# Mutations in an Antibody Fv Against a Thioredoxin Family Protein

The target was a thioredoxin family protein from Actinomycetota: MDVELLYFDQCPHWRLADERLREALTAVGRADQSISYVQVDTAEDAAGSGFAGSPTILVNGRDPFRAPGPTPGGLSCRLFSTPNGLAGSPTVEQLSSVLR

The starting Fv, numbered sequentially along each chain, was: VH: QVQLVQSGAEVKKPGASVKVSCKAFGYTFTDHGMHWVRQAPGQGLEWVGWIYLKRGTTNYAQKFQGRVTMTRDTSISTAYMELSRLRSDDTAVYYCARALLDYIGADIWGQGTMVTVSS VL: DIQMTQSPSSVSASVGDRVTIACRASESVDIYLNWYQQRPGKAPQLLIYAASYLHSGVPSRFSGSGSGTDFTLTINSLQPEDFATYYCQQDNRIPATFGGGTKLEIK

The two are predicted to dock like this:
């Protein structure tokens, strides 16, 4: 399993997502799974990487939270739909569901 | 009732420090971030920084880096902003404000704390 | 830092008027633009977040639009309580900069 966290450092949501991703991996019995961190510094980096705003989490090269519609064309924060409304990161439960 | 209650007005001399408190009521304190925003008399709003209250992780505007420290005490649901090496252009009302979506937005604001810096 | 430019800096209008306030970012902020209302002597209040999402309890006469660099707050059918100062704020990047404000005054 490949797990990547793509992020734009100036949007602080990625720190929340990192915490929740690590918690979710532990909860599904994958505590030893490494996470590849990819800092997105330029619009060119974003365009070539599957980046859909910060944070972007790729599981086996795919974004399981990708919404229909256009991908942001640059350095951007991201909002996620959760059972409790919009948030800056998926919940631990949402992450767990895609990591099993 | 959800609210933020800030500490009282402060008068300081140049070179001093001030520490403003912000106590949260009516919601789970660590589920949110907290912004700090200031407003000089007759002026607009200026973002000072943000703290993630669960972990204490902070981000500051560059102009305050090295002079501002944001902390919290989760046992009493209280956030703090300390600004050091005060100068006259730090005279402002300082607001704490709860982040609506972790960082995005500011939906609940404290009443503000006037900090006056004068010789 | 992203600079946020509001226009106009002030506007005079009558109750019942439609008013638009513009906010321009120096770089794209995608949809991450908020609008706040501040009455004299009071803390700001959130009106709109993420360009167009109306915050809970805000009257439907307020609406926001735009993405990227150009954003608009619209107030349809002004009410007496709408005479205040309005601020935009981007929160796509640290620091989460505000516009200079637009004062809405009674004509």
């Amino acid at each position: 399993m490949d797990v990547e966290l793509l992020y734009f450092d100036q949007c602080p949501h990625w720190r929340l997502a990192d915490e929740r991703l690590r918690e979710a991996l532990t909860a599904v019995g994958r505590a030893d799974q490494s996470i590849s961190y990819v800092q997105v510094d330029t619009a060119e980096d974003a365009a070539g990487s599957g980046f859909a705003g910060s944070p972007t989490i790729l599981v086996n090269g795919r974004d399981p939270f990708r919404a229909p519609g256009p991908t942001p064309g640059g350095l951007s924060c991201r909002l996620f739909s959760t059972p409790n409304g919009l948030a800056g990161s998926p919940t631990v439960e949402q992450l767990s569901s895609v990591l099993r | 009732q959800v609210q933020l209650v800030q500490s009282g007005a402060e008068v300081k001399k140049p070179g001093a420090s001030v520490k403003v408190s912000c106590k949260a009521f009516g919601y789970t304190f660590t589920d949110h971030g907290m912004h700090w925003v200031r407003q000089a008399p007759g002026q607009g709003l200026e973002w000072v920084g943000w703290i993630y209250l669960k972990r204490g992780t902070t981000n500051y505007a560059q102009k305050f880096q090295g002079r501002v420290t944001m902390t919290r005490d989760t046992s009493i649901s209280t956030a703090y902003m300390e600004l050091s090496r005060l100068r006259s252009d730090d005279t402002a009302v300082y607001y704490c404000a709860r982040a609506l979506l972790d960082y995005i937005g500011a939906d609940i604001w404290g009443q503000g704390t006037m900090v006056t810096v004068s010789s | 830092d992203i600079q946020m430019t509001q226009s106009p800096s002030s506007v005079s209008a009558s109750v019942g008027d439609r008013v638009t306030i513009a906010c321009r970012a120096s770089e794209s902020v995608d949809i991450y633009l908020n609008w706040y209302q501040q009455r004299p002597g009071k803390a700001p209040q959130l009106l709109i977040y993420a360009a167009s999402y109306l915050h809970s309890g805000v009257p439907s006469r307020f609406s926001g639009s735009g993405s990227g660099t150009d954003f608009t707050l619209t107030i349809n059918s002004l009410q007496p309580e709408d005479f205040a100062t309005y601020y935009c704020q981007q929160d796509n990047r640290i620091p989460a900069t505000f516009g200079g404000g637009t004062k809405l005054e009674i004509k």

All structures and binding changes were predicted computationally, and none was confirmed by measurement.

## Trial 1: Heavy-chain D102Q/light-chain R93T

With D102Q/R93T, predicted binding went down from that of the starting design, the first template. Heavy-chain Asp102 had formed a salt bridge with target Arg20, hydrogen-bonded to the Gly88 backbone and touched Leu16. Light-chain Arg93 had rested against target Phe8. The variant could not be placed reliably. Losing the aspartate's charge was a plausible cause, although either mutation could have contributed.

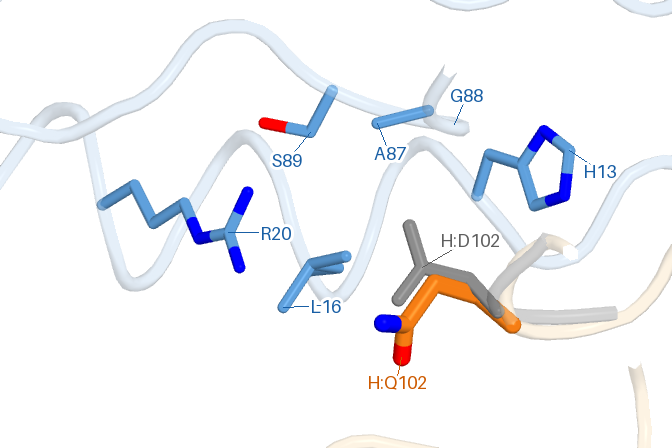
Heavy-chain D102Q near target Leu16, Arg20 and Gly88, with the old side chain gray, the new one orange and target residues blue. The close-ups each come from a single predicted structure, whose polar contacts are dashed; the text counts only contacts that most of the models share.

## Trial 2: Heavy-chain D102P

Once D102P was introduced, binding was expected to decrease sharply relative to the template. No dependable binding geometry emerged. Proline cannot pair with target Arg20, and its ring may also have distorted CDR-H3.

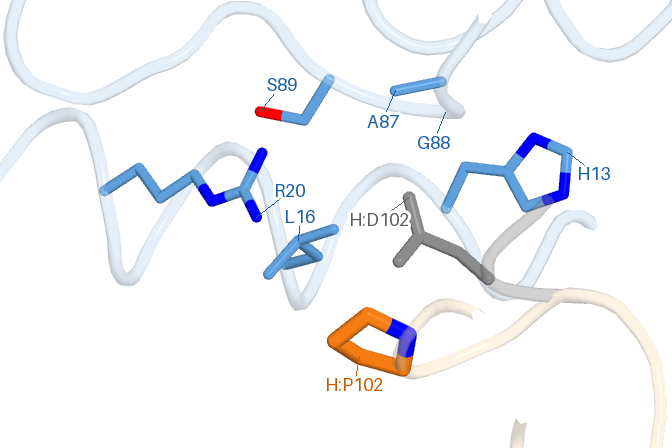
Heavy-chain D102P near target Leu16, Arg20 and Gly88.

## Trial 3: Heavy-chain W50V/N59Y and light-chain A50Y

In the W50V/N59Y/A50Y variant, the modelled association was much weaker than in the template. Heavy-chain Trp50 had lain against target Pro12, while heavy-chain Asn59 and light-chain Ala50 had only grazed target Pro12 and Leu79, respectively. The new contacts were uncertain. Removing an aromatic face from the proline and crowding the interface with tyrosines were both possible causes.

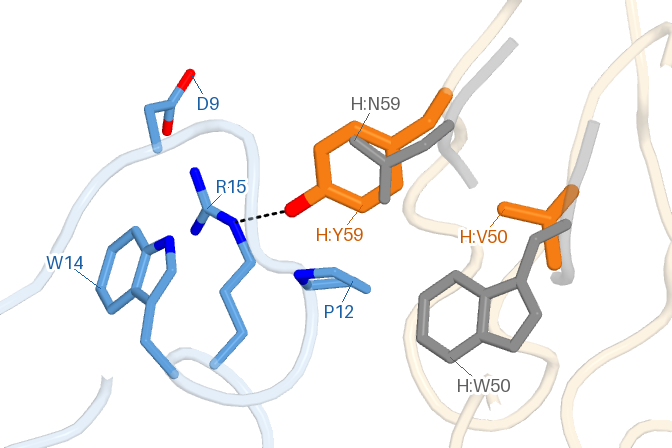
Heavy-chain W50V/N59Y near target Pro12, Trp14 and Arg15.

## Trial 4: Heavy-chain D102G

With D102G, predicted binding fell steeply, and no reliable complex was obtained. Since flexible glycine and rigid proline both fared badly, the likely common cause was loss of the carboxylate that had engaged target Arg20.

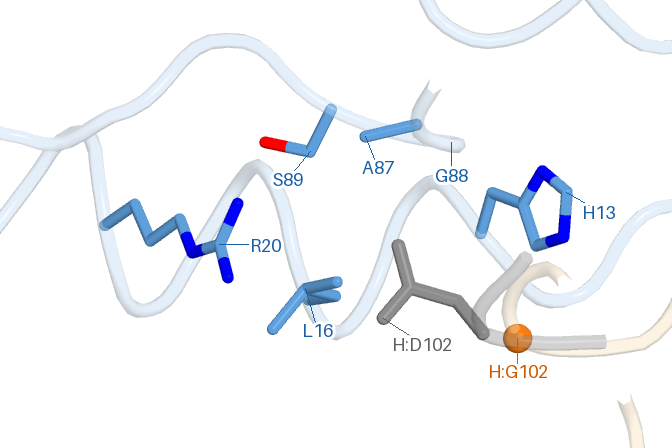
Heavy-chain D102G near target Arg20, Gly88 and Ser89.

## Trial 5: Heavy-chain R55K

Once R55K was made, binding was expected to stay about level with the template. Lysine preserved this CDR-H2 position's packing and salt bridge with target Glu19, suggesting that either long, positive side chain would serve. The template kept arginine.

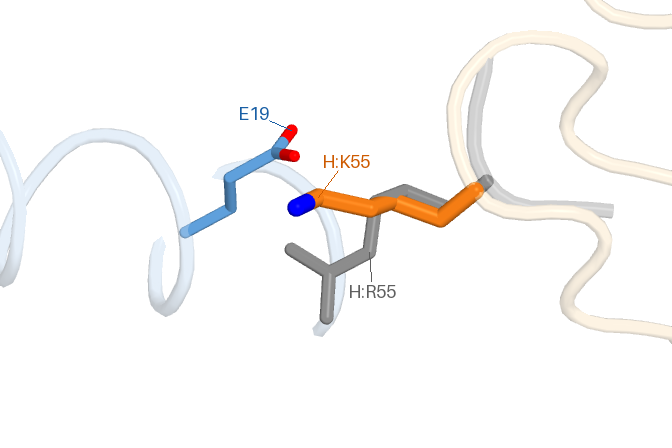
Heavy-chain R55K beside target Glu19.

## Trial 6: Heavy-chain Y103F/light-chain N92P

In the Y103F/N92P variant, computed binding was far weaker than in the template. Heavy-chain Tyr103 had contacted target Pro12 and His13. Light-chain Asn92, in CDR-L3, had touched target Ser76 and hydrogen-bonded to the backbone of Leu75 and Cys77. Phenylalanine keeps the ring whereas proline removes the amide, making N92P the likelier cause, but neither mutation was isolated and the variant's placement was uncertain.

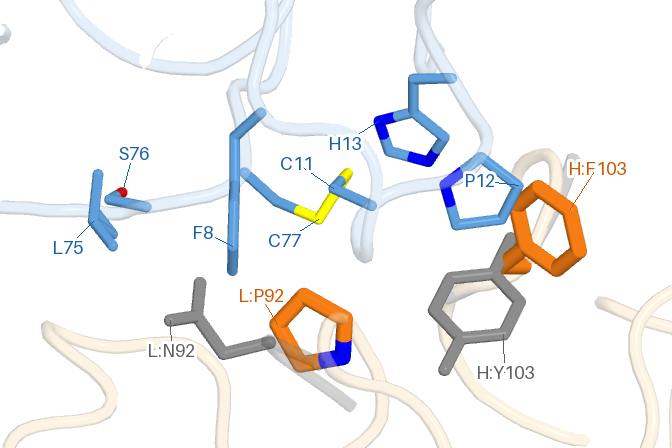
Heavy-chain Y103F/light-chain N92P laid onto the earlier design's pose, near target Pro12, His13, Leu75 and Cys77.

## Trial 7: Heavy-chain I104T and light-chain N92V/R93M

With I104T/N92V/R93M, predicted binding dropped greatly, leaving no trustworthy model of the complex. Heavy-chain Ile104 had leaned on target His13, and light-chain Arg93 on target Phe8. Valine cannot make the side-chain hydrogen bonds of light-chain Asn92, but its share of the loss was unknown.

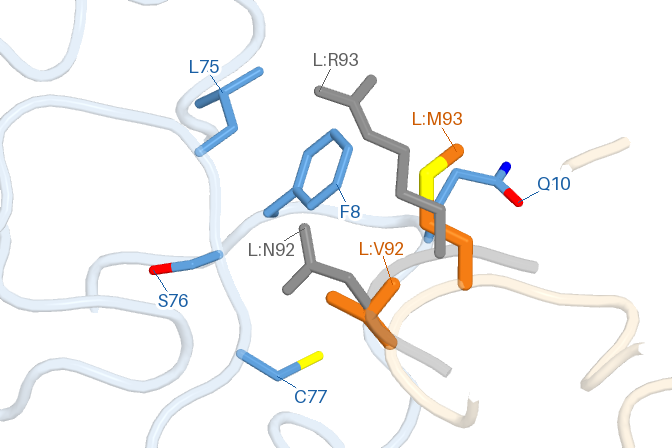
Light-chain N92V/R93M near target Phe8, Leu75 and Cys77.

## Trial 8: Heavy-chain L101T/D102Y and light-chain N92I

Once L101T/D102Y/N92I was introduced, binding was expected to fall far below the template's. Heavy-chain Leu101 had made hydrophobic contact with target Leu79 and Leu86. The new arrangement was unresolved, but removing both the heavy-chain Asp102 carboxylate and the light-chain Asn92 amide probably cost two polar anchors at once.

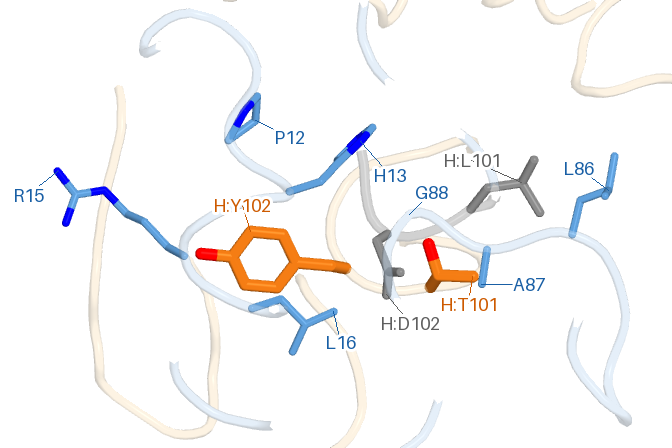
Heavy-chain L101T/D102Y near target His13, Leu16, Leu86 and Gly88.

## Trial 9: Heavy-chain I104S/light-chain R93I

In the I104S/R93I variant, the predicted association was much weaker than in the template, and its geometry was uncertain. Serine offers target His13 little packing surface, and branched isoleucine may fit against target Phe8 less easily than flexible arginine. The two effects could not be separated.

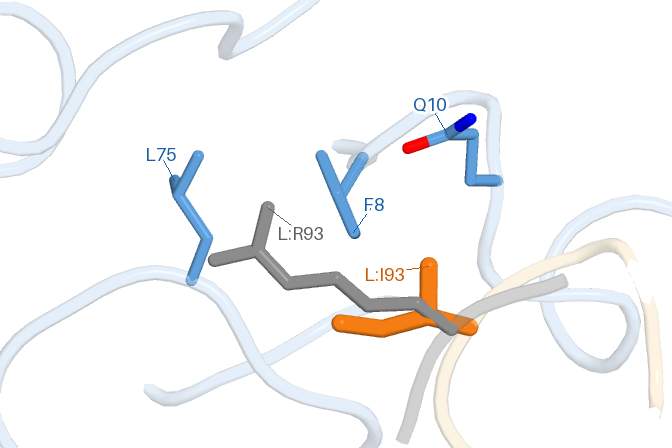
Light-chain R93I near target Phe8, Gln10 and Leu75.

## Trial 10: Heavy-chain D102I and light-chain Y32M/N92I

With D102I/Y32M/N92I, computed binding went down sharply, and the Fv found no convincing placement. Light-chain Tyr32, in CDR-L1, had lain along target Cys77, Arg78 and Leu79, hydrogen-bonding to the Cys77 and Leu79 backbone. Exchanging this ring and both apparent anchors for nonpolar side chains probably left several target polar groups unpaired.

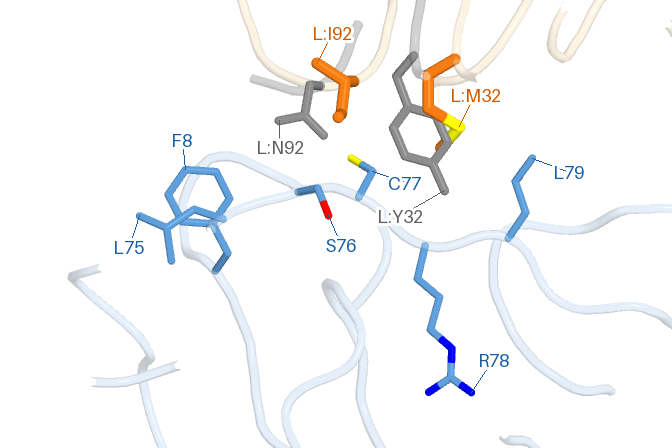
Light-chain Y32M/N92I near target Leu75, Cys77, Arg78 and Leu79.

## Trial 11: Heavy-chain Y52N/K54N

Once Y52N/K54N was made, binding was expected to decrease greatly relative to the template, still the starting design. In CDR-H2, Tyr52 had touched target Leu16 and hydrogen-bonded to Glu19, which heavy-chain Lys54 only brushed. No new contacts could be assigned. Asparagine may have been too short to replace tyrosine, although the lost positive charge could also have mattered.

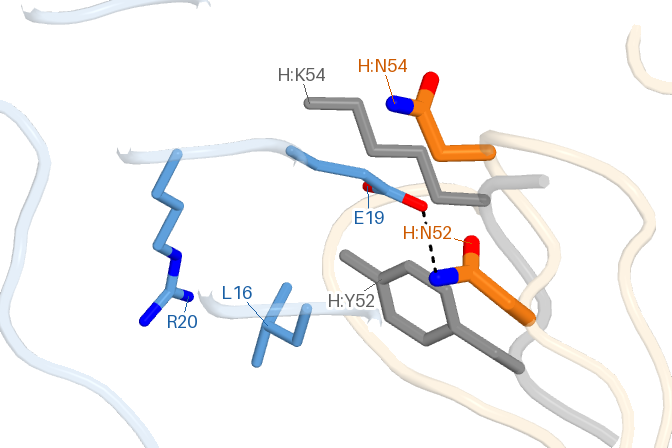
Heavy-chain Y52N/K54N near target Leu16, Glu19 and Arg20.

## Trial 12: Light-chain Y32F/R93M

In the Y32F/R93M variant, predicted binding was stronger than in the template, and both mutations were carried forward. Light-chain Phe32 gave up tyrosine's hydrogen bonds but stayed against target Cys77, Arg78 and Leu79, so the hydroxyl appeared dispensable. Light-chain Met93 kept the contact with target Phe8, whose ring may prefer a flexible, uncharged neighbour. Neither mutation could be credited alone.

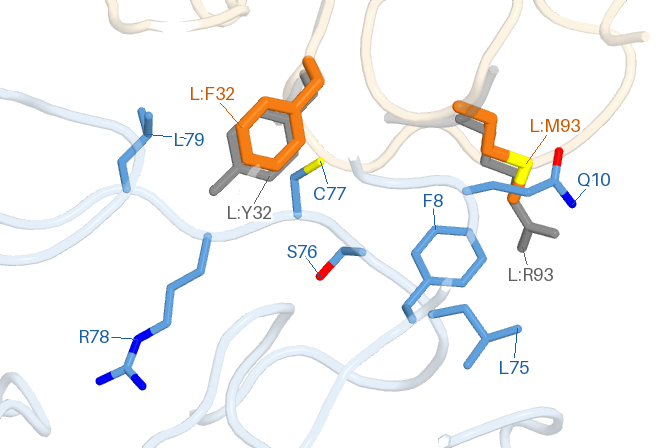
Light-chain Y32F/R93M near target Phe8, Cys77, Arg78 and Leu79.

## Trial 13: Light-chain N92T

With N92T, predicted binding fell far below that of the new template. Threonine kept the hydrogen bond to the target Cys77 backbone but lost the one to Leu75 and the packing against Ser76. Light-chain Asp30 also lost contact with that serine. The shorter side chain apparently could not span both backbone sites.

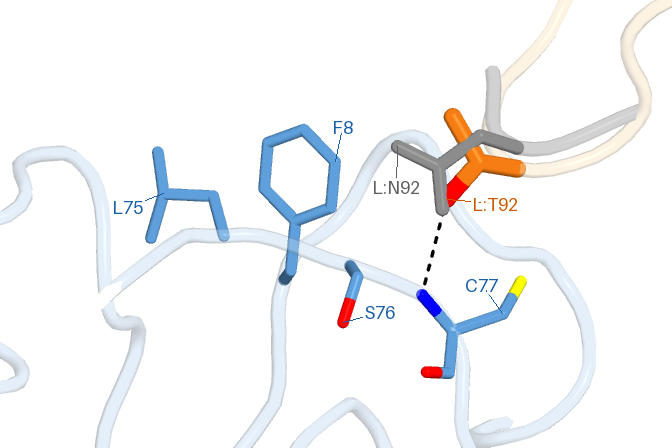
Light-chain N92T near target Leu75, Ser76 and Cys77.

## Trial 14: Light-chain Y53F/N92D

Once Y53F/N92D was introduced, binding was expected to decrease steeply relative to the template. Light-chain Phe53, in CDR-L2, preserved the contact with target Leu86. Light-chain Asp92 hydrogen-bonded to target Ser76 and the Cys77 backbone, but the Leu75 bond was gone. Elsewhere, heavy-chain Ile104 replaced Leu101 against target Leu79, and light-chain Ile94 gained packing with target Gln10. Aspartate has asparagine's shape without its hydrogen-bond donor, a plausible explanation that this double mutation could not prove.

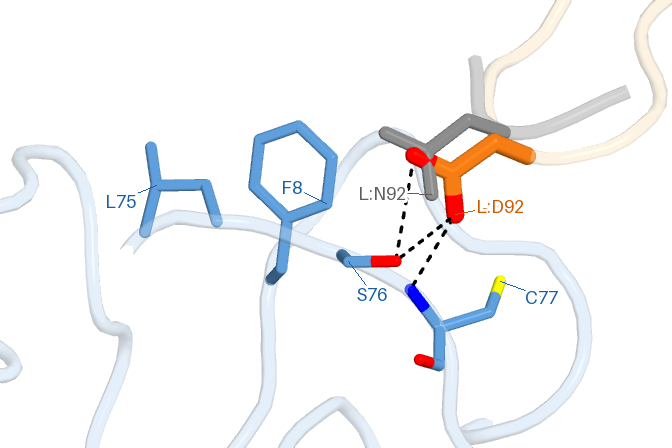
Light-chain N92D near target Leu75, Ser76 and Cys77.

## Trial 15: Heavy-chain L101G/Y103L and light-chain H55Q

In the L101G/Y103L/H55Q variant, the modelled association was stronger than in the template, and all three mutations were retained. Heavy-chain Gly101 gave up leucine's contacts with target Leu79 and Leu86. Heavy-chain Leu103 took them over and also reached target Ala87, whereas tyrosine had rested on Pro12. Light-chain position 55 made no persistent target contact before or after. Glycine may have allowed CDR-H3 to rearrange, but the individual contributions were not separated.

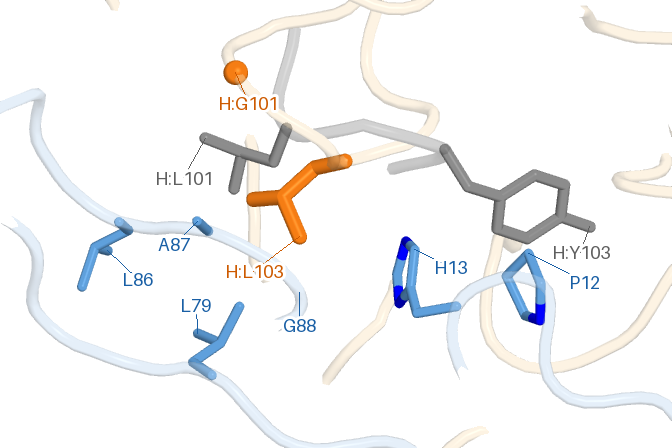
Heavy-chain L101G/Y103L near target Pro12, Leu79, Leu86 and Ala87.

## Trial 16: Light-chain I94M

With I94M, predicted binding stayed essentially put, and the template kept isoleucine. Both residues touched target Pro12 and made a backbone-to-backbone hydrogen bond with Gln10. Such a bond needs no particular side chain, which may explain the tolerance.

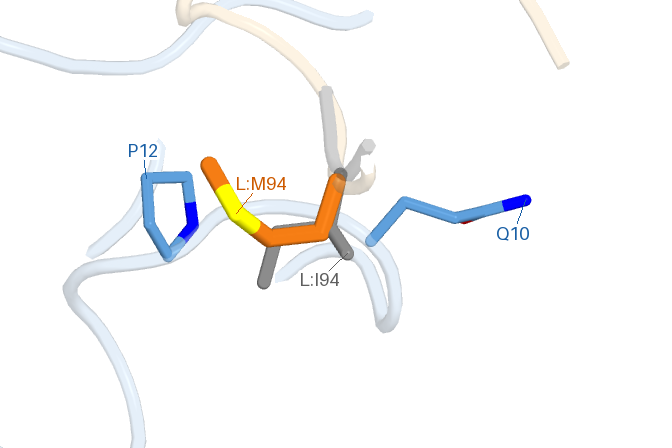
Light-chain I94M beside target Gln10 and Pro12.

## Trial 17: Light-chain D91A

Once D91A was made, binding was expected to increase, and the variant became the template. Both side chains only skimmed target Pro12 and Cys77, so direct contacts did not explain the gain. In the heavy chain, however, Gly101 gained a backbone hydrogen bond with target Gly88, Asp102 bonded to the target Ser89 backbone, and Leu103 reached target Pro12. Removing a charge near the interface may have let CDR-H3 settle more closely.

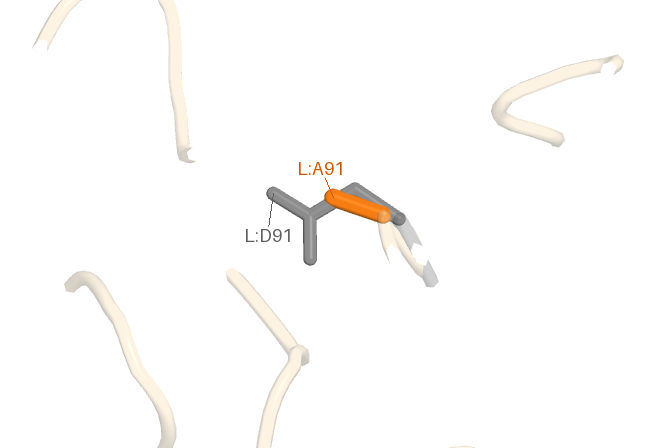
Light-chain D91A, with no target residue close enough to be drawn.

## Trial 18: Heavy-chain L103Y

In the L103Y variant, predicted binding was weaker than in the template, so leucine stayed. In this template, heavy-chain Leu103 lay against target Pro12 and His13, and its backbone hydrogen-bonded to His13. Tyrosine kept only the His13 packing. The bond between heavy-chain Gly101 and target Gly88 also disappeared, as did light-chain Ile31's contact with target Leu79. The bulkier ring probably fitted the remodelled loop less well.

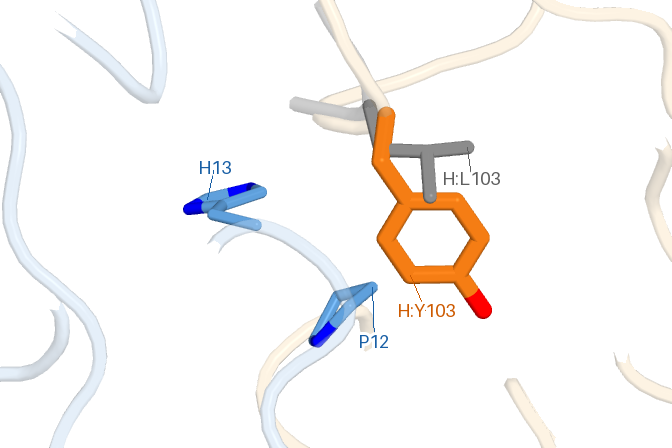
Heavy-chain L103Y beside target Pro12 and His13.

## The final design

The best design came from trial 17 and combined heavy-chain L101G/Y103L with light-chain Y32F/H55Q/D91A/R93M. Its interface was modelled with confidence, and its predicted binding was far better than at the start.

Its sequence was: VH: QVQLVQSGAEVKKPGASVKVSCKAFGYTFTDHGMHWVRQAPGQGLEWVGWIYLKRGTTNYAQKFQGRVTMTRDTSISTAYMELSRLRSDDTAVYYCARALGDLIGADIWGQGTMVTVSS VL: DIQMTQSPSSVSASVGDRVTIACRASESVDIFLNWYQQRPGKAPQLLIYAASYLQSGVPSRFSGSGSGTDFTLTINSLQPEDFATYYCQQANMIPATFGGGTKLEIK

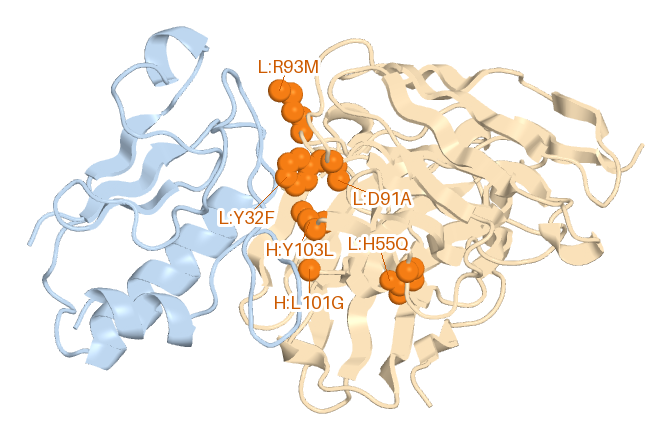
The whole final complex, with the target pale blue, the binder pale orange and side chains that differ from the start as orange spheres.

## What the target wants from a binder

The predictions favored two polar anchors. One was aspartate at heavy-chain 102, facing target Arg20 and the Gly88 and Ser89 backbone. The other was asparagine at light-chain 92, bridging the backbone of target Leu75 and Cys77.

Around these, they favored nonpolar packing: heavy-chain Leu103 on target Pro12 and His13, heavy-chain Ile104 on target Leu79 and Ala87, light-chain Phe32 along target Cys77 to Leu79, and light-chain Met93 on target Phe8. Small residues suited light-chain 91 and heavy-chain 101. Of these preferences, only light-chain Ala91 and heavy-chain Leu103 were tested singly. Heavy-chain 55 accepted either arginine or lysine, and light-chain 94 either isoleucine or methionine.

The predictions argued against replacing either anchor, even with a close relative, and against returning tyrosine to heavy-chain 103. Combinations that shrank heavy-chain Trp50, Tyr52 or Ile104 were also strongly disfavored.